A histidine closes the chain of the target, a cupin domain-containing protein from Actinomycetes, and joins several loops and strands to form the site addressed by a 65-residue, three-helix minibinder. All structures and outcomes here are computed predictions, and real binding may differ.

Target sequence: MTNNAAPTVRKFDTAHSDRTTQLPDHRIRITPAVEATEGGPLSAYGATFGQGERAKLPAPYEEVWVIVRGLLRLNWNGDSLTVGAGEYLHVPRNSPGEVEALEETTLVCVSVPAH

Starting binder sequence: DAARRRVAAKARTATRFMVKFGYTKEEFRDEAARQLEEARIPDAEELLERFLRGWEEYKRRFHAR

The predicted pose of the binder on its target:
Amino acid sequence: MTNNAAPTVRKFDTAHSDRTTQLPDHRIRITPAVEATEGGPLSAYGATFGQGERAKLPAPYEEVWVIVRGLLRLNWNGDSLTVGAGEYLHVPRNSPGEVEALEETTLVCVSVPAH
Amino acid sequence: DAARRRVAAKARTATRFMVKFGYTKEEFRDEAARQLEEARIPDAEELLERFLRGWEEYKRRFHAR
Repeated sequence: MTNNAAPTVRKFDTAHSDRTTQLPDHRIRITPAVEATEGGPLSAYGATFGQGERAKLPAPYEEVWVIVRGLLRLNWNGDSLTVGAGEYLHVPRNSPGEVEALEETTLVCVSVPAH
Repeated sequence: DAARRRVAAKARTATRFMVKFGYTKEEFRDEAARQLEEARIPDAEELLERFLRGWEEYKRRFHAR
């Protein structure tokens, strides 16, 4: 393949790009990769959670969260589990609960439909 | 211009994910205002109001889905 051809496959860095955005007042950084404005069926992004940061799960889309490094604690319905590097979560639409980063955690998330 | 586009893109990302993770409009407002000041965007107050309307619109759709 020549570098003059528009690629049909794209590579993204999980944690760093010129679009990486730290959420105000929180040690959470989002690196968008595939966005709804592209017109496709899914979204994809990287996220880095500083130790102790939390995030609610309920959302009007279904997701997979793949942990690249770190450790998250998921709490839901009075239960909890941890998910670390090499593991991943399936988060159905409107799942109750929240996650907490037990250490700095970097992950890739894919969501359907695109948002 | 490029600075205006960059600030707007980051505001959209922050809106989407702060709403998703359950964070507040006030936190978003304060940071958006600071970033507009740092980038020296003309008409910063008008653009900020646009971002806040975008926040409310996105939050409404987020909860209606």

Every substitution is in the binder. Each mutant is compared with the reference, the best design so far, which is initially the starting binder.

Binder Arg5, in helix 1, has no lasting contact with the target. What verdict describes the predicted binding consequence of p.Arg5Glu?

None. Glutamate makes no steady contact either, which probably explains why reversing the charge matters so little. The reference keeps arginine.

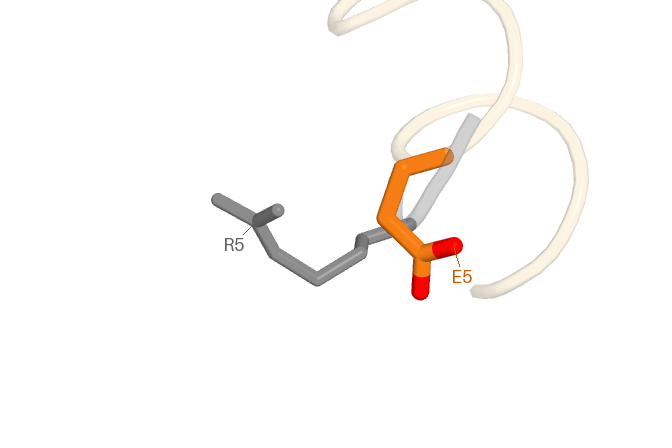
The p.Arg5Glu site, with the old side chain gray and the new one orange; target residues, blue in close-ups, are too distant to appear here. Throughout, dashed lines are the polar contacts of just the one model drawn; some don't hold up in repeat predictions, and the text doesn't count them.

Binder Tyr23, in a loop, rests against target His26 and Ile28 and hydrogen-bonds to the Arg54 backbone. Would p.Tyr23His hurt the binder's predicted grip?

No, binding is expected to hold about steady, and tyrosine stays. Histidine retains only the target His26 contact, suggesting that a flat aromatic ring matters more here than the hydrogen bond.

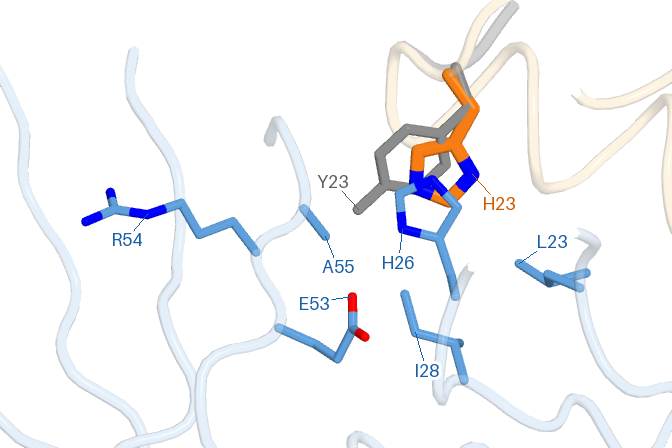
The p.Tyr23His site with target His26, Ile28 and Arg54.

In helix 1, binder Phe17 touches target Leu23, Ile30, Tyr45 and His115. Binder Phe21 touches target Leu23, Ile28, Ile30, Phe49 and Ala55, and bonds backbone to backbone with Lys56. Do p.Phe17Tyr and p.Phe21Met together leave predicted affinity intact?

No, predicted affinity drops sharply. The mutant cannot be placed reliably on the target. An added hydroxyl or a lost ring could disturb this largely hydrophobic patch, but neither substitution can be singled out.

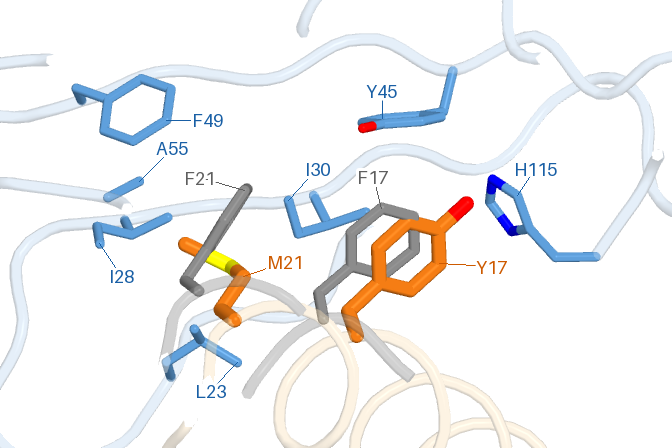
The p.Phe17Tyr and p.Phe21Met sites with target Leu23, Ile30, Tyr45 and Phe49.

Binder Met18, in helix 1, lies against target Leu23 and Pro24. Is p.Met18Val predicted to be harmful or helpful?

Very harmful, apparently. No trustworthy binding arrangement emerges. Valine is shorter and branches near the backbone, so it may both fall short of the target and strain the helix.

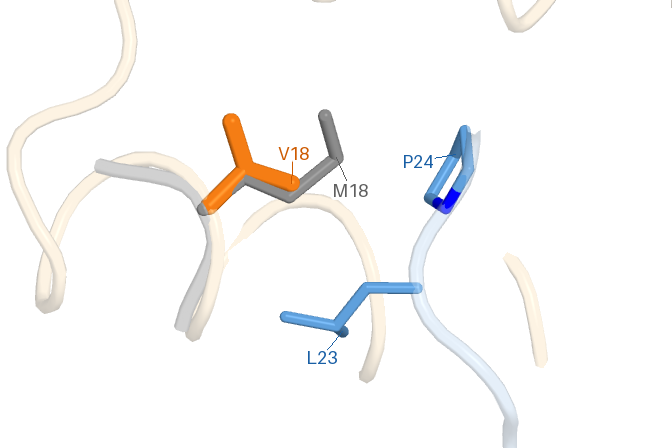
The p.Met18Val site with target Leu23 and Pro24.

The substitution p.Tyr23Gln replaces the loop tyrosine that meets target His26, Ile28 and Arg54. Is this mutant's predicted binding better than, worse than or the same as the reference's?

Far worse. Its position on the target is uncertain. Glutamine can hydrogen-bond, like the tolerated histidine, so the missing ring is the likelier cause.

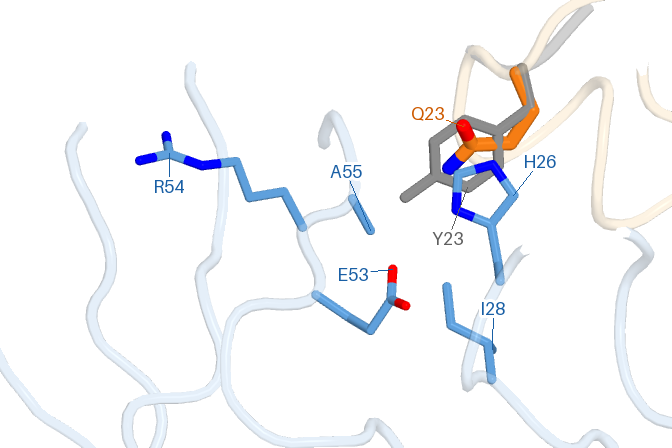
The p.Tyr23Gln site with target His26, Ile28 and Arg54.

Binder Phe62, in helix 3, covers target Ala59, Pro60 and Tyr61. Which word sums up the modelled effect of p.Phe62Leu on binding?

Decline. Leucine reaches only target Pro60. Although still hydrophobic, it seems to lack the breadth to cover this loop.

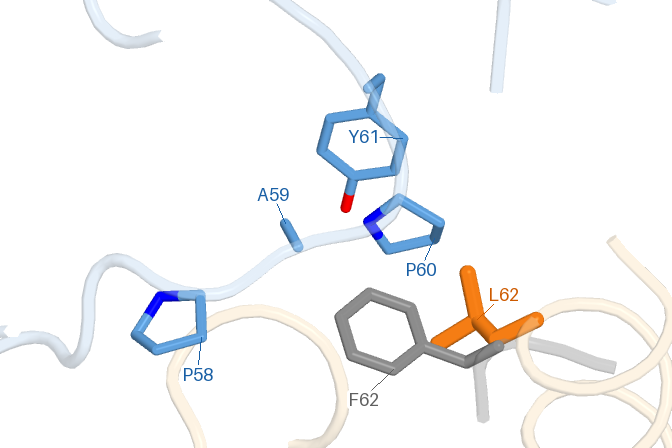
The p.Phe62Leu site with target Ala59, Pro60 and Tyr61.

Binder Glu27, in helix 2, hydrogen-bonds to target His26 and sits near the like charge of target Asp25. Would p.Glu27Phe be expected to loosen the binder's hold?

Yes, predicted binding weakens. The complex is too uncertain for contacts to be read. Phenylalanine removes the negative charge, but its ring may be too bulky here.

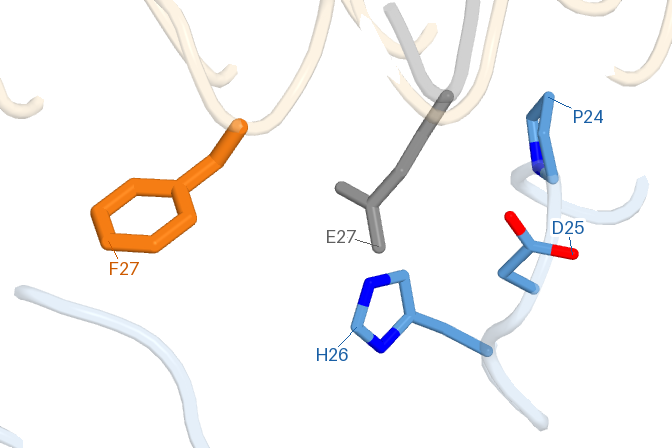
The p.Glu27Phe site with target Pro24, Asp25 and His26.

Binder Arg16, in helix 1, forms a salt bridge with target Glu35, leans on target His115 and hydrogen-bonds to its backbone. Binder Phe17 meets target Leu23, Ile30, Tyr45 and His115. Does computed affinity stay intact with p.Arg16Ala and p.Phe17Asn?

No, computed affinity drops. The mutant has no dependable placement. Losing either the charge pair or the aromatic packing could be responsible.

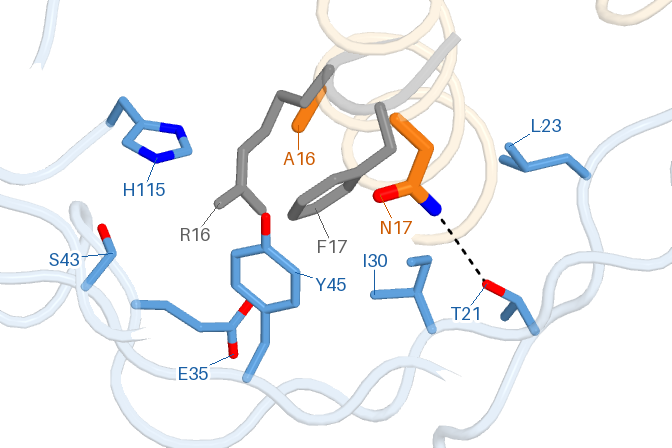
The p.Arg16Ala and p.Phe17Asn sites with target Ile30, Glu35, Tyr45 and His115.

With p.Tyr23Glu, an acid replaces the binder tyrosine beside target His26, Ile28 and Arg54. Is that harmful or helpful to modelled binding?

Strongly harmful, apparently. No clear pose is predicted. As with glutamine, the ring's absence probably matters, and burying a charge could add to the cost.

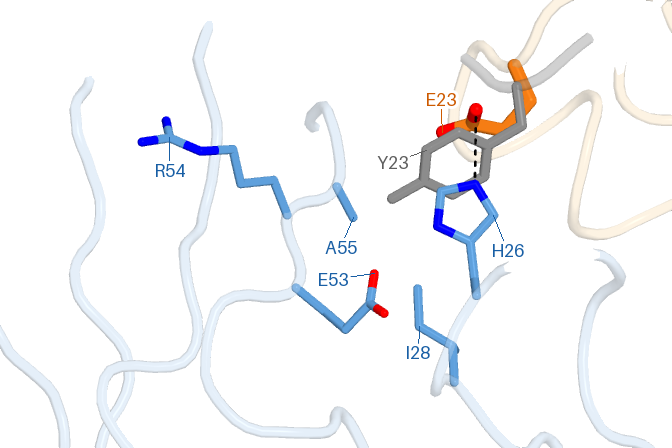
The p.Tyr23Glu site with target His26, Ile28, Glu53 and Arg54.

Binder Glu27 bonds to target His26 near Asp25, while the binder's terminal Arg65 touches target Pro60 and makes a backbone hydrogen bond to Arg93. Is predicted binding better, worse or the same with p.Glu27Ala and p.Arg65Gln?

Far better, and this mutant becomes the reference. Binder Ala27 settles against target Asp25, binder Gln65 keeps target Pro60 but loses the hydrogen bond, and binder Tyr23 gains contact with target Leu23. Relieving repulsion without adding phenylalanine's bulk is a plausible reason, though the two substitutions' contributions cannot be separated.

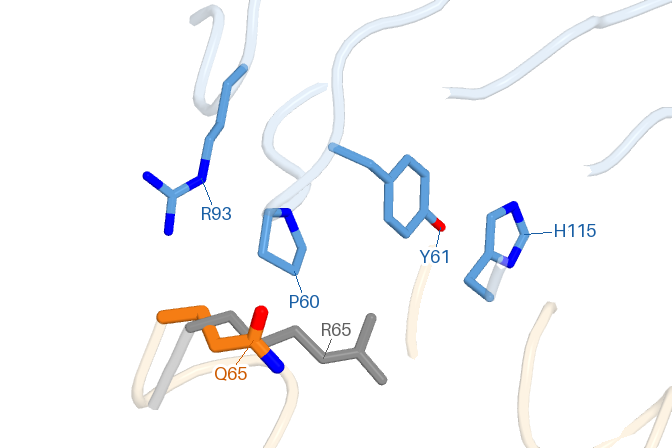
The p.Arg65Gln site with target Pro60, Tyr61 and Arg93.

Binder Ala27 now touches target Asp25, and binder Tyr58, in helix 3, only grazes target Tyr61 and His115. What do p.Ala27Gln and p.Tyr58Arg do to predicted binding?

Decline, and a large one. The glutamine merely brushes target His26, as the arginine does target His115. Binder Lys20 gains contact with target His115, but binder Tyr23 loses target Leu23 and Ile28. A longer side chain at position 27 may disturb nearby packing, although the arginine could equally be responsible.

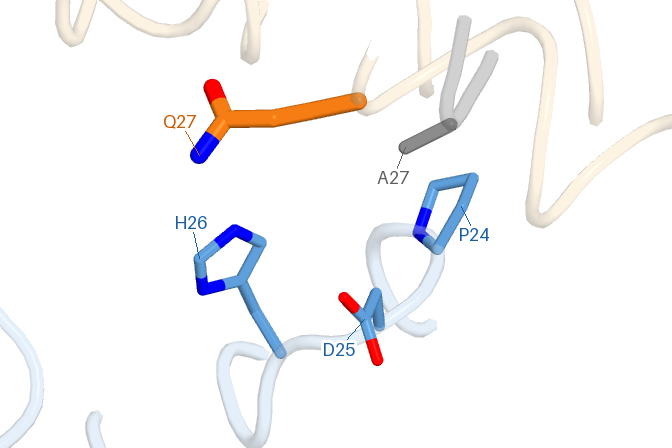
The p.Ala27Gln site with target Pro24, Asp25 and His26.

In helix 1, binder Thr13 sits against target Thr21 and Ile30, and binder Met18 against target Leu23 and Pro24. Would p.Thr13His with p.Met18Ser hurt the modelled grip?

Yes, predicted binding weakens greatly. The histidine touches target Pro32 and hydrogen-bonds to Glu35, but the serine finds no steady partner. Binder Lys10, Phe17 and Ala27 lose contacts with target Thr20, His115 and Asp25 respectively, and binder Asp30 nears the like-charged target Asp25. Either substitution may have shifted the binder's seating.

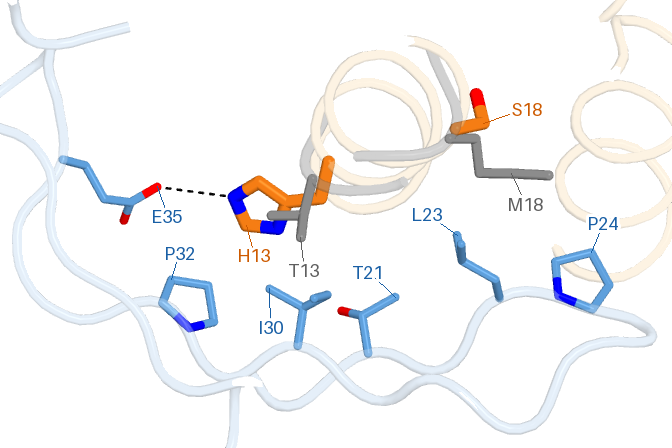
The p.Thr13His and p.Met18Ser sites with target Leu23, Pro24, Pro32 and Glu35.

The substitution p.Met18Lys puts a charge where binder methionine meets target Leu23 and Pro24. Does it leave expected affinity intact?

No, expected affinity falls steeply. Lysine touches target Leu23 and His26 and hydrogen-bonds to His26 and the Pro24 backbone. Binder Lys10 and Lys20 also gain contacts, but binder Tyr23 loses target Leu23 and Ile28, and binder Ala27 loses target Asp25. The new bonds probably fail to repay the disrupted packing and the cost of shielding a charge from water.

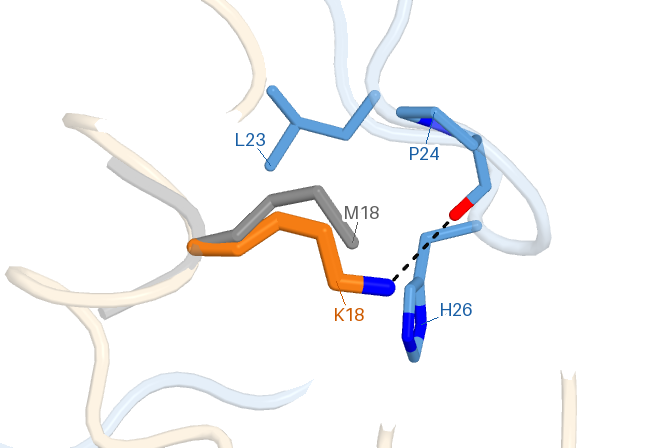
The p.Met18Lys site with target Leu23, Pro24 and His26.

Binder Lys20, in helix 1, touches and hydrogen-bonds to target Tyr61 and forms a salt bridge with target Glu63. Is p.Lys20Arg harmful or helpful in the prediction?

Helpful, apparently, and it joins the reference. Arginine keeps those interactions, touches target Ala59 and hydrogen-bonds to the target Leu57 backbone. Binder Thr13 gains target Pro32 and binder Tyr23 gains target Pro24, while binder Met18 loses target Leu23 and binder Phe21 loses target Ile28 and Lys56. The broad guanidinium group likely helps by keeping the charge while reaching more partners.

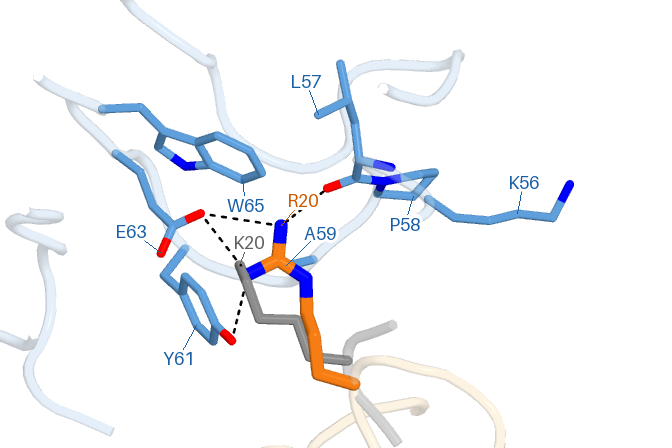
The p.Lys20Arg site with target Leu57, Ala59, Tyr61 and Glu63.

Binder Arg16 engages target Glu35 and His115, and binder Gln65 rests on target Pro60. With p.Arg16Asn and p.Gln65Phe, is computed binding better, worse or the same?

Much worse. Asparagine hydrogen-bonds to target His115 but forfeits the salt bridge, and phenylalanine makes no stable contact. Binder His63 picks up target Pro60, yet binder Phe62 loses target Ala59 and Pro60, and binder Arg20 loses its hydrogen bond to target Tyr61. Both the missing charge and the rearranged helix 3 contacts may contribute.

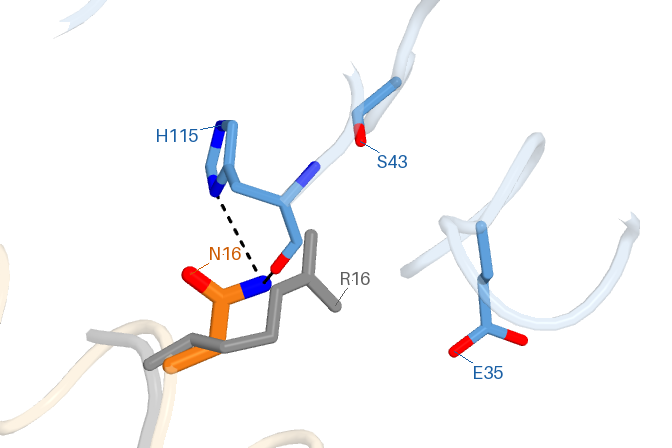
The p.Arg16Asn site with target Glu35, Ser43 and His115.

Binder Phe17 nestles among target Leu23, Ile30, Tyr45 and His115. What verdict captures the predicted binding effect of p.Phe17Met?

Decline, by a wide margin. Methionine keeps all these partners except target His115. That small change hardly explains so large a drop, and perhaps a rigid ring fills the space better than a flexible chain.

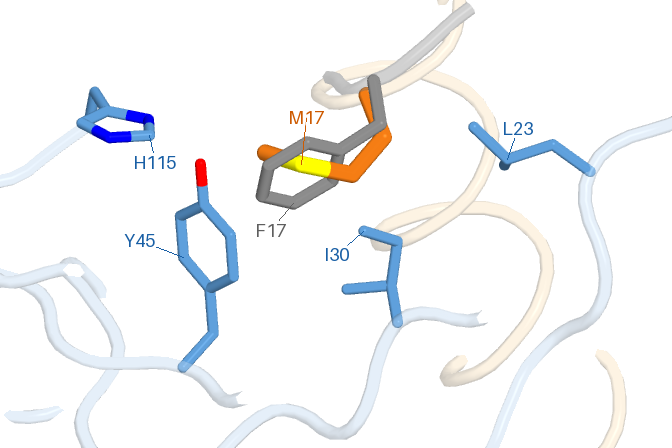
The p.Phe17Met site with target Leu23, Ile30, Tyr45 and His115.

In the reference, binder Phe21 contacts target Leu23, Phe49 and Ala55. Would p.Phe21Gln hurt the binder's predicted hold?

No, it improves the predicted hold and is carried forward. Glutamine lies against target Ala55 and Lys56 and hydrogen-bonds to the Lys56 backbone, suggesting that an amide suits this stretch of strand. Binder Arg12 takes over from Arg16 in pairing with target Glu35, and binder Arg6 reaches target Asp18. Binder Thr13 loses target Pro32, and binder Phe17 loses target His115, so that contact appears dispensable.

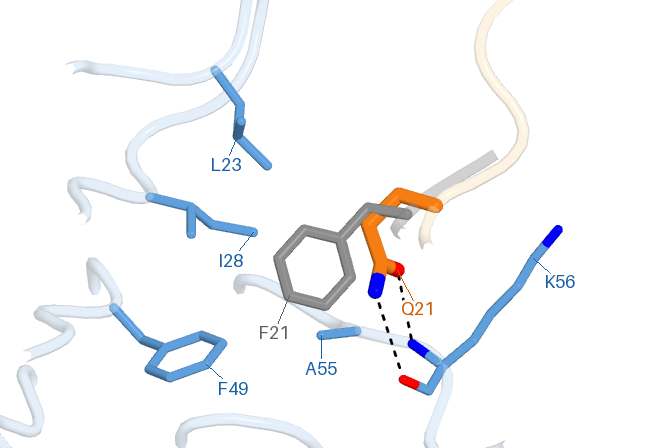
The p.Phe21Gln site with target Leu23, Phe49, Ala55 and Lys56.

The best design overall carries p.Lys20Arg, p.Phe21Gln, p.Glu27Ala and p.Arg65Gln. It is predicted to bind far better than the starting binder, with a confidently modelled interface.

Final binder sequence: DAARRRVAAKARTATRFMVRQGYTKEAFRDEAARQLEEARIPDAEELLERFLRGWEEYKRRFHAQ

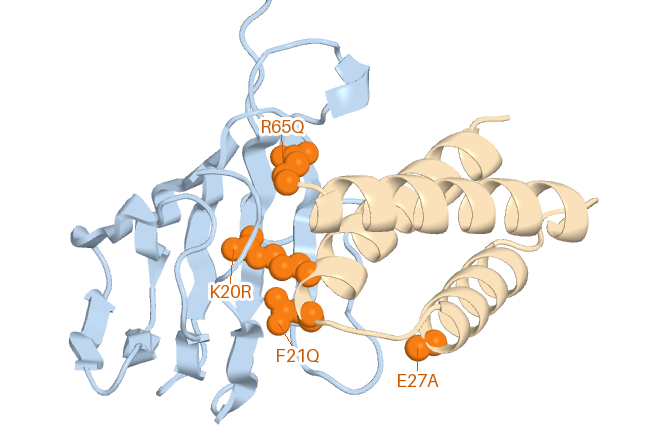
The whole final complex, with the target pale blue, the binder pale orange and side chains that differ from the start as orange spheres.

The predictions favor an interface carried mainly by binder helix 1. At its center are phenylalanine at 17, against target Leu23, Ile30 and Tyr45, and a long, nonpolar methionine at 18, against target Pro24. Beside them, arginine at 20 and glutamine at 21 hydrogen-bond to the target backbone. Positive side chains meet the target's acids, with binder Arg20 facing target Glu63 and binder Arg12 or Arg16 facing target Glu35.

Elsewhere in the binder, the predictions favor aromatic rings at 23 and 62, and probably a small, neutral residue at 27, although alanine's gain appears only alongside glutamine at 65. They disfavor methionine at 17, valine or lysine at 18, glutamine or glutamate at 23, phenylalanine at 27 and leucine at 62. Added hydrogen bonds seem to help at 20 and 21, but not at 18, where they come with a new charge in a nonpolar patch.